# Designing a nanobody against an acyl carrier protein

Our target is an acyl carrier protein from Myxococcota.

Target sequence: MSIADQVMQIIAEHLEKDVEELNPDALFVQDMGADSLDLSELVIAFEQTFNIRVPPEHAAQIRSPRSAIEYIEARASGAPGKTA

Starting nanobody, with both chains numbered sequentially: QVQLQESGGGLVQAGGSLRLSCAKSGRRIITLAMGWFRQAPGKEREFVAAIATLTDSTNYADSVKGRFTILRDKGMNTAYLQMNSLEPEDTAVYYCAAARRPNVGEGLYNFWGQGTQVTVSS

Here is the predicted structure of the unmutated complex.
Amino acid sequence: MSIADQVMQIIAEHLEKDVEELNPDALFVQDMGADSLDLSELVIAFEQTFNIRVPPEHAAQIRSPRSAIEYIEARASGAPGKTA
Amino acid sequence: QVQLQESGGGLVQAGGSLRLSCAKSGRRIITLAMGWFRQAPGKEREFVAAIATLTDSTNYADSVKGRFTILRDKGMNTAYLQMNSLEPEDTAVYYCAAARRPNVGEGLYNFWGQGTQVTVSS
Repeated sequence: MSIADQVMQIIAEHLEKDVEELNPDALFVQDMGADSLDLSELVIAFEQTFNIRVPPEHAAQIRSPRSAIEYIEARASGAPGKTA
Repeated sequence: QVQLQESGGGLVQAGGSLRLSCAKSGRRIITLAMGWFRQAPGKEREFVAAIATLTDSTNYADSVKGRFTILRDKGMNTAYLQMNSLEPEDTAVYYCAAARRPNVGEGLYNFWGQGTQVTVSS
């Protein structure tokens, strides 16, 4: 699975959405009903899945599925080969 | 709070089948694996099976391979344990567990259900 596929799957499962109907540009809070706890849980899932650390000051960069994918792709190159 | 609720346990004759279900409810806390454990009276809890939520990768204890199958519903946070060719030695309380890591082994599980009794008579 690509990073994008994995991120979309994680988001869909956590927020109880259908991954095939998930809009990558939807905002987690404004459009998908996420609260602040949901956002922190998603970050934990990304850290565990992709073996990265997301400093608290970067949380503002992760506001939609697309922004999450972009963040992780920039920092996890080389790591995802173990998750497929 | 996160709750795991098992169902589907009961009494069955040797050679029979049961399917256990485990539903996750309550607060949305990330889980990347779900597993089944069992404990017979006077024995230590032992690993039965696990599945990773992202990849559907599975692992089974040797004692159940070929007889038990772990499955899950992707969008529902529900896991199942299909138990076929049951033997009296499978008699135990079966526990559902969930981990915050993509773990398919006996490792650390963060959340546990209350258990469901499975009794296999000869």

Every structure and outcome here is computed, and none is measured.

## 1. Positions 28, 32 and 54

We begin with the nanobody mutations Arg28 to Ser, Leu32 to Gln and Leu54 to Met, and the predicted interaction is severely undermined. In the parent sequence, Arg28 in CDR1 lies against target His14, Leu15 and Glu16 and forms a salt bridge with Asp38. The leucines touch target Ala45 and Gln9. The mutant has no reliable pose, so we cannot say which contact gives way.

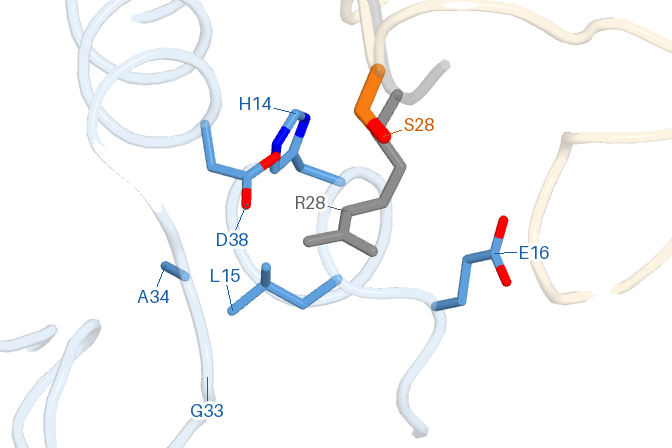
Arg28 to Ser near target His14, Leu15, Glu16 and Asp38, with the old side chain gray, the new one orange and target residues blue. Dashes in these pictures mark polar contacts in a single prediction; a bond that most other predictions lack is treated as absent in the text.

## 2. Positions 30, 31 and 101

The mutant with Ile30 to Thr, Thr31 to Leu and Arg101 to Thr should bind more tightly than the parent sequence. Ile30 sat among target His14, Glu41 and Ala45, with a backbone hydrogen bond to Glu41. Threonine keeps Ala45 and hydrogen-bonds to His14 instead, plausibly helped by its hydroxyl.

Position 31 makes no lasting contact either way, while in CDR3, Thr101 trades arginine's hydrogen bond to target Gln48 for packing. The binder's Arg27 also leaves target Leu37 for a salt bridge with Glu41. We carry all three mutations forward.

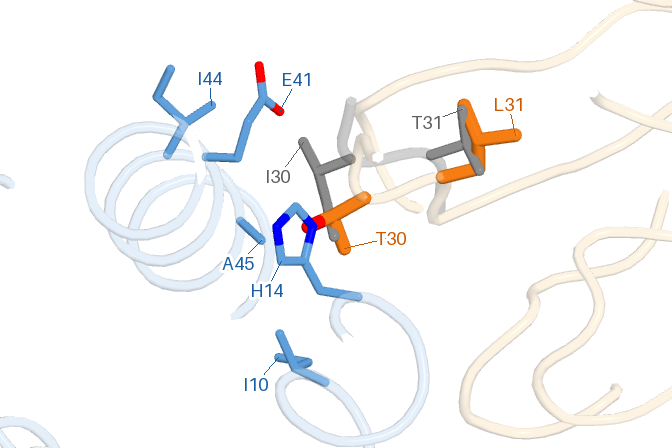
Ile30 to Thr and Thr31 to Leu, with target His14, Glu41 and Ala45.

## 3. Positions 54 and 101

Now take Leu54 to Ile with Thr101 to Ala. Judged against the parent sequence, the predicted hold is firmer. In CDR2, Leu54 touched target Gln9 and Ile10, and isoleucine adds Met1 and Gln6. Its branching may suit this helix surface better, though Ala101 changes things too, only grazing target Gln48. This becomes our parent sequence.

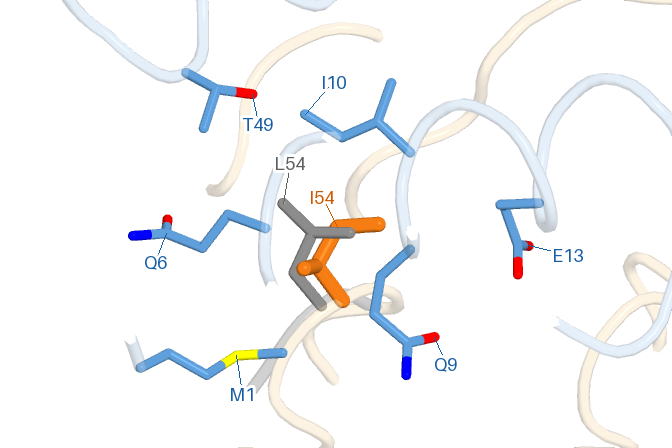
Leu54 to Ile, with target Met1, Gln6, Gln9 and Ile10.

## 4. Positions 28, 53 and 54

Our calculations indicate that Arg28 to Leu, Thr53 to His and Ile54 to Leu strongly disfavor complex formation. Uncharged Leu28 cannot pair with target Asp38 and touches only Glu16, while Leu54 gives up target Met1 and Gln6. His53 rests against target Glu13, which threonine only brushed, but that apparently cannot compensate.

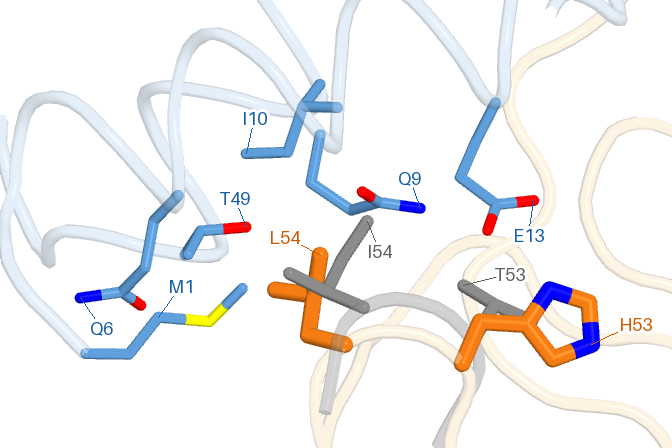
Ile54 to Leu and Thr53 to His, with target Met1, Gln6, Gln9, Ile10 and Glu13.

## 5. Positions 28 and 55

With Arg28 to Tyr and Thr55 to Ser, the modelled interaction is badly weakened. No dependable pose emerges. Thr55 only skimmed target Met1, so suspicion falls on position 28, where tyrosine offers bulk but no positive charge for target Asp38.

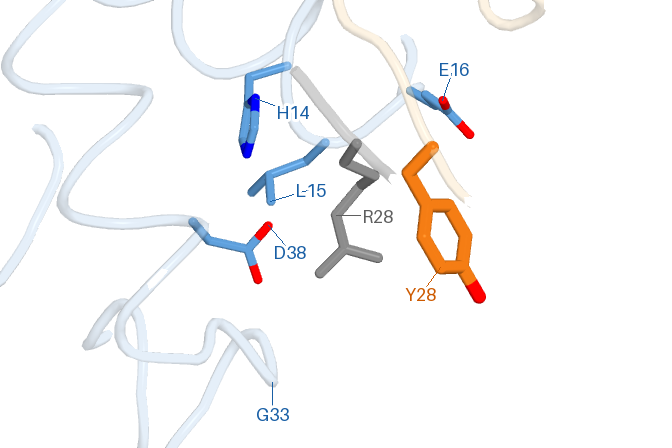
Arg28 to Tyr, laid onto the parent pose, near target His14, Leu15, Glu16 and Asp38.

## 6. Positions 28 and 53

The mutant with Arg28 to Gly and Thr53 to Ser should bind far less tightly than the parent sequence. Again we have no trustworthy pose. Thr53 hardly met target Glu13, so the likelier cost is glycine removing both arginine's packing and its charge.

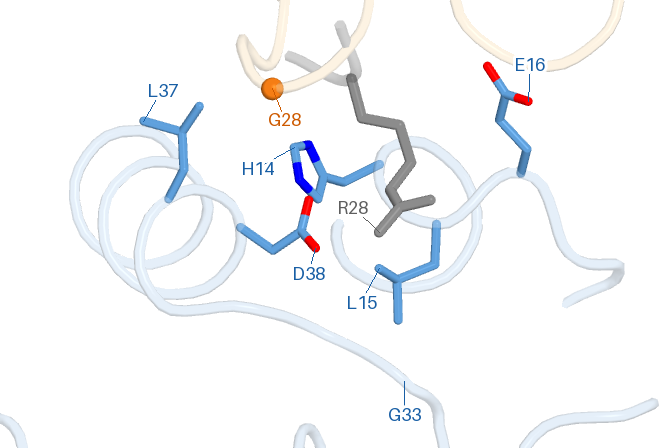
Arg28 to Gly, with target His14, Leu15, Glu16 and Asp38.

## 7. Positions 30, 56 and 110

Next come Thr30 to Ile, Asp56 to Gly and Asn110 to Asp, and the predicted hold is looser than the parent's. Ile30 packs more widely, adding target Glu41 and Leu42, but exchanges the hydrogen bonding with His14 for a backbone bond to Glu41. The binder's Arg28 also slips off target Leu15 and Glu16. Positions 56 and 110 make no stable contact, so this hints that polar bonding at position 30 is worth more than extra packing.

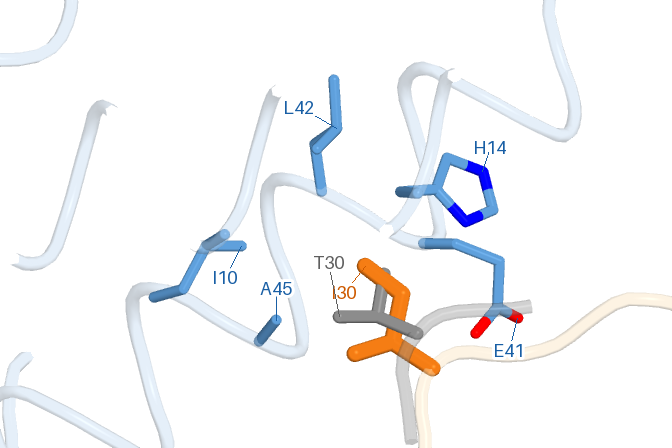
Thr30 to Ile, with target His14, Glu41, Leu42 and Ala45.

## 8. Positions 31, 32 and 54

We calculate that Leu31 to Phe, Leu32 to Ser and Ile54 to Thr heavily disfavor the complex. The mutant cannot be placed with confidence. Leu31 only grazed target Glu13, but Leu32 covered Ala45 and Ile54 covered the patch around Ile10. Smaller, polar side chains probably suit these nonpolar partners poorly.

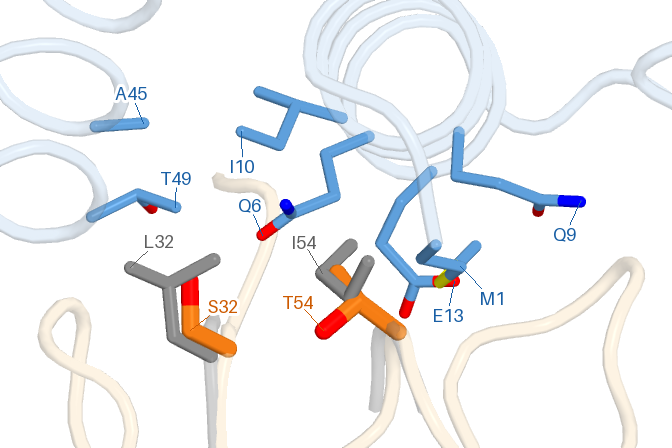
Ile54 to Thr and Leu32 to Ser, laid onto the parent pose, with target Gln6, Gln9, Ile10 and Ala45.

## 9. Positions 29, 32 and 102

Under Ile29 to Ser, Leu32 to Ile and Pro102 to Arg, the predicted interaction is greatly undermined. The original residues rested on target Glu41, Ala45 and Gln48, respectively, along one helix face. Serine offers less surface, and losing proline may loosen CDR3, but without a credible pose these remain guesses.

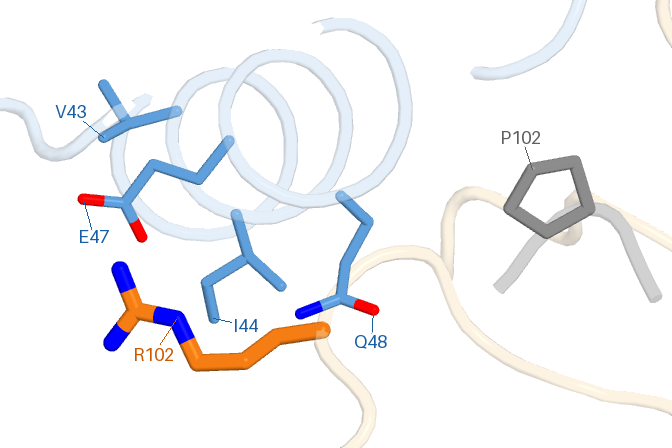
Pro102 to Arg, laid onto the parent pose, near target Ile44, Glu47 and Gln48.

## 10. Positions 30, 31 and 53

The mutant with Thr30 to Ser, Leu31 to Trp and Thr53 to Tyr should bind less tightly than the parent sequence. Ser30 keeps a hydrogen bond to target His14, but its backbone bond moves to Glu41 and it no longer packs against His14 or Ala45. Threonine's methyl group may help seat the loop. Neither aromatic residue finds a steady partner, and the binder's Leu32 shifts from target Ala45 to Thr49.

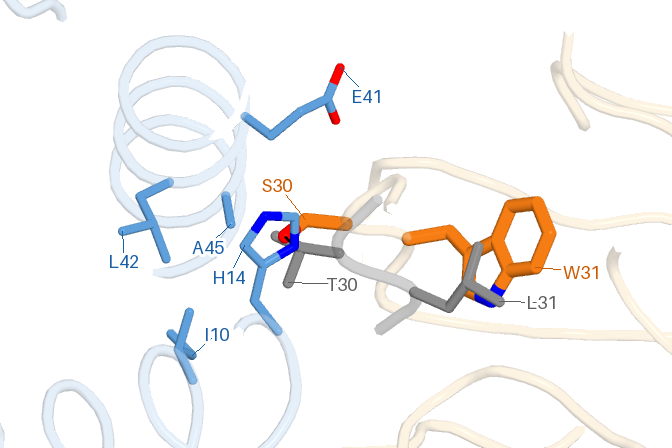
Thr30 to Ser and Leu31 to Trp, with target His14, Glu41 and Ala45.

## 11. Positions 30, 32 and 100

With Thr30 to Tyr, Leu32 to Phe and Arg100 to Tyr, the computed hold is far looser than the parent's. No convincing pose remains. Large rings may crowd the space by target His14 and Ala45, and Tyr100 cannot reproduce arginine's salt bridge with target Glu41.

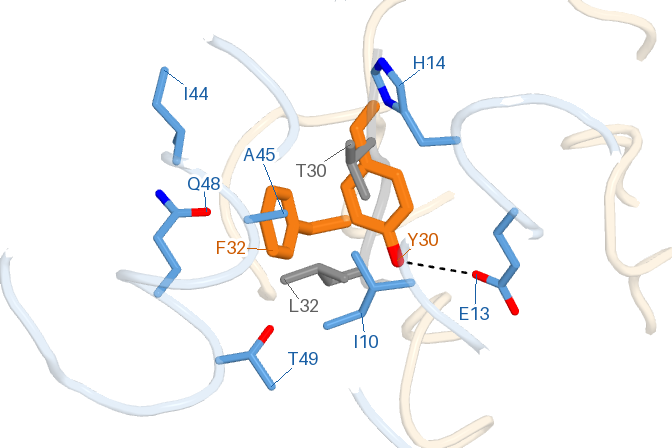
Thr30 to Tyr and Leu32 to Phe, with target His14, Ile44, Ala45 and Thr49.

## 12. Positions 28, 29 and 31

Our calculations indicate that Arg28 to Gln, Ile29 to Asn and Leu31 to Lys strongly disfavor binding. The pose is uncertain, so we reason from chemistry. Glutamine lacks the charge to pair with target Asp38, and asparagine loses the hydrocarbon surface that Ile29 laid against Glu41. Any attraction between Lys31 and target Glu13 appears insufficient.

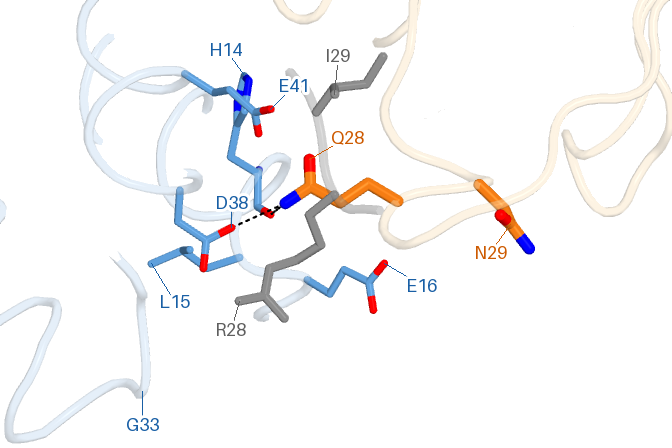
Arg28 to Gln and Ile29 to Asn, with target His14, Glu16, Asp38 and Glu41.

## 13. Positions 28 and 101

Due to Arg28 to Leu and Ala101 to Thr, the predicted interaction is weakened. Leu28 retains target Glu16 but loses His14, Leu15 and Asp38, and nearby Thr30 drops its backbone bond to target His14. Position 101 only brushes target Gln48 with either residue, which points to the missing arginine as the main cost.

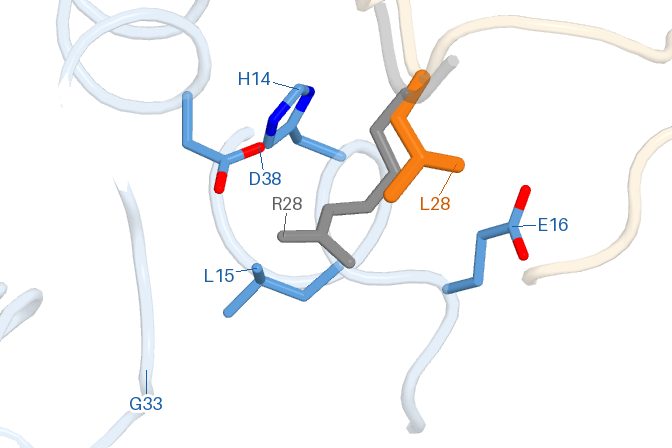
Arg28 to Leu, with target His14, Leu15, Glu16 and Asp38.

## 14. Positions 100 and 102

The mutant with Arg100 to His and Pro102 to Leu should bind much less tightly than the parent sequence. It has no reliable pose. Histidine, shorter and mostly neutral, is a poor substitute in the salt bridge with target Glu41, while leucine removes the rigid ring that leaned on target Gln48. Either could be responsible.

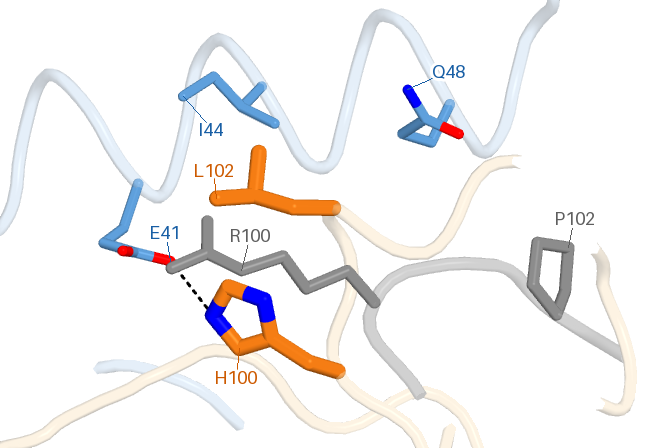
Arg100 to His and Pro102 to Leu, with target Glu41, Ile44 and Gln48.

## 15. Positions 57, 104 and 110

Now consider Ser57 to Thr in CDR2, with Val104 to Ile and Asn110 to Asp in CDR3. Judged against the parent sequence, the predicted hold is firmer. None of these positions steadily touches the target before or after, and the binder's Arg28 even loses its packing on target Glu16. The contacts do not explain the gain. We keep all three mutations.

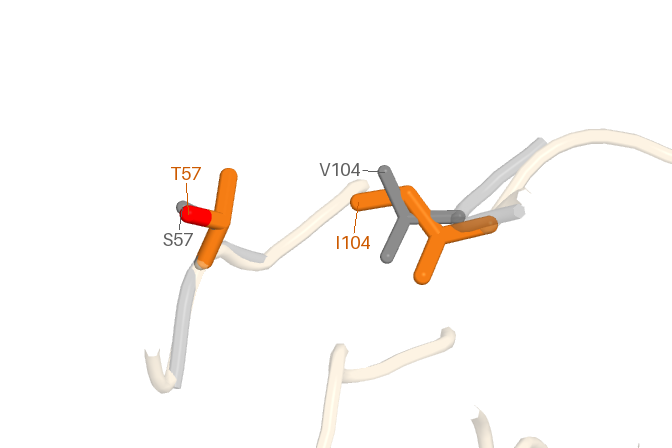
Ser57 to Thr and Val104 to Ile, with no target residue close enough to draw.

## 16. Positions 27 and 30

We calculate that Arg27 to Asn and Thr30 to Ser strongly disfavor complex formation. Once more, Ser30 keeps a hydrogen bond to target His14, loses packing on His14 and Ala45, and turns its backbone bond to Glu41. The binder's framework Lys24 also loses a salt bridge with target Glu16. Position 27 has no steady contact in either model, though removing its positive charge near an acidic surface may contribute.

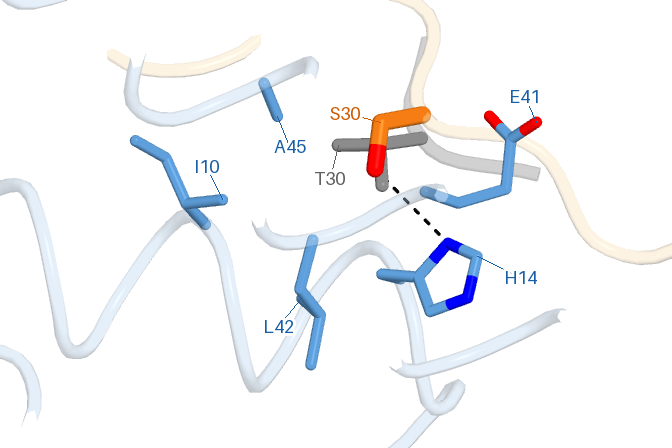
Thr30 to Ser, with target His14, Glu41, Leu42 and Ala45.

## 17. Positions 29, 54 and 102

With Ile29 to Val, Ile54 to Met and Pro102 to His, the modelled interaction is sharply undermined. Val29 still meets target Glu41, and Met54 keeps target Gln6, Gln9 and Ile10 while losing Met1. His102 abandons proline's contact with target Gln48, and the binder's Leu32 comes off Ala45. Several losses may be adding up.

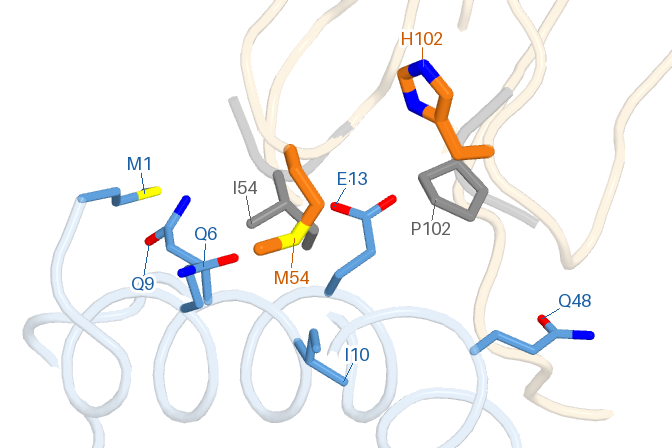
Ile54 to Met and Pro102 to His, with target Met1, Gln6, Gln9, Ile10 and Gln48.

## 18. Positions 99 and 101

The mutant with Ala99 to Gly and Ala101 to Thr should bind more tightly than the parent sequence. Thr101 packs against target Gln48, which alanine only grazed. Position 99 has no steady contact, but glycine may let CDR3 settle closer. That could explain why threonine engages here and hardly did in mutant 13, although the sequences differ elsewhere too. We keep both mutations.

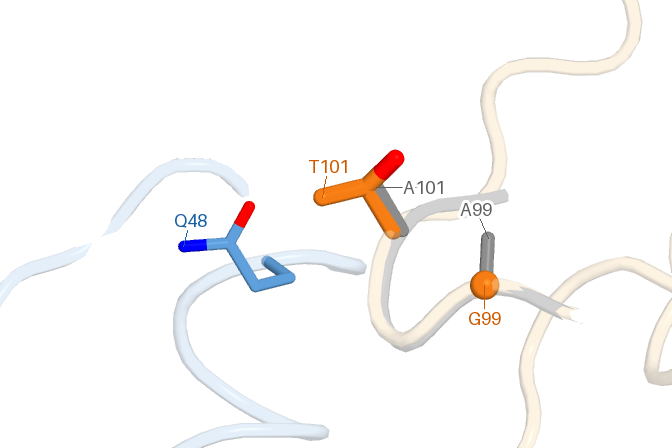
Ala101 to Thr and Ala99 to Gly, with target Gln48.

## What this target wants

Mutant 18 is our best design, with a confidently modelled interface and predicted binding far better than at the start.

Final sequence: QVQLQESGGGLVQAGGSLRLSCAKSGRRITLLAMGWFRQAPGKEREFVAAIATITDTTNYADSVKGRFTILRDKGMNTAYLQMNSLEPEDTAVYYCAAGRTPNIGEGLYDFWGQGTQVTVSS

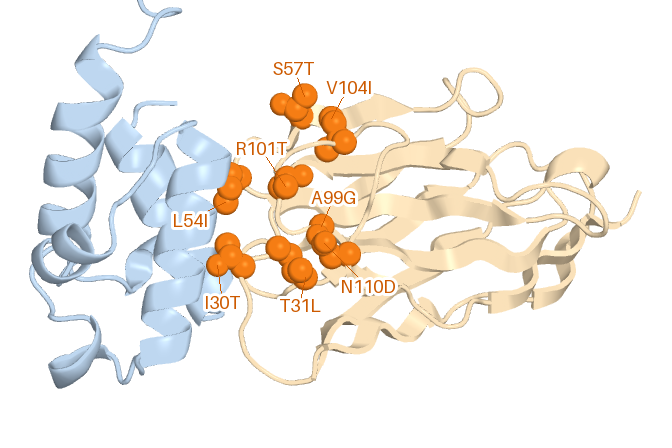
The final complex, with the target pale blue, the binder pale orange and side chains that differ from the start as orange spheres.

The predictions favor positive charges facing the target's acidic residues. Binder Arg28 pairs with Asp38, Arg27 and Arg100 with Glu41, and framework Lys24 and Arg72 with Glu16 and Glu13. Every mutant lacking Arg28 fares worse, though each carries other mutations.

Alongside those charges, the predictions favor a close, compact fit. At binder position 30, that means threonine, which both hydrogen-bonds and packs at target His14. It also means hydrophobic Ile29 on target Glu41, Leu32 on Ala45, and Ile54 over Gln6, Gln9 and Ile10. In CDR3, Thr101 and Pro102 meet target Gln48, with glycine at 99.

Since the mutations come in groups, these preferences are inferences. They argue against neutralizing Arg28 or Arg100, replacing Pro102, making the hydrophobic contacts polar, or putting large aromatic rings at positions 30 to 32.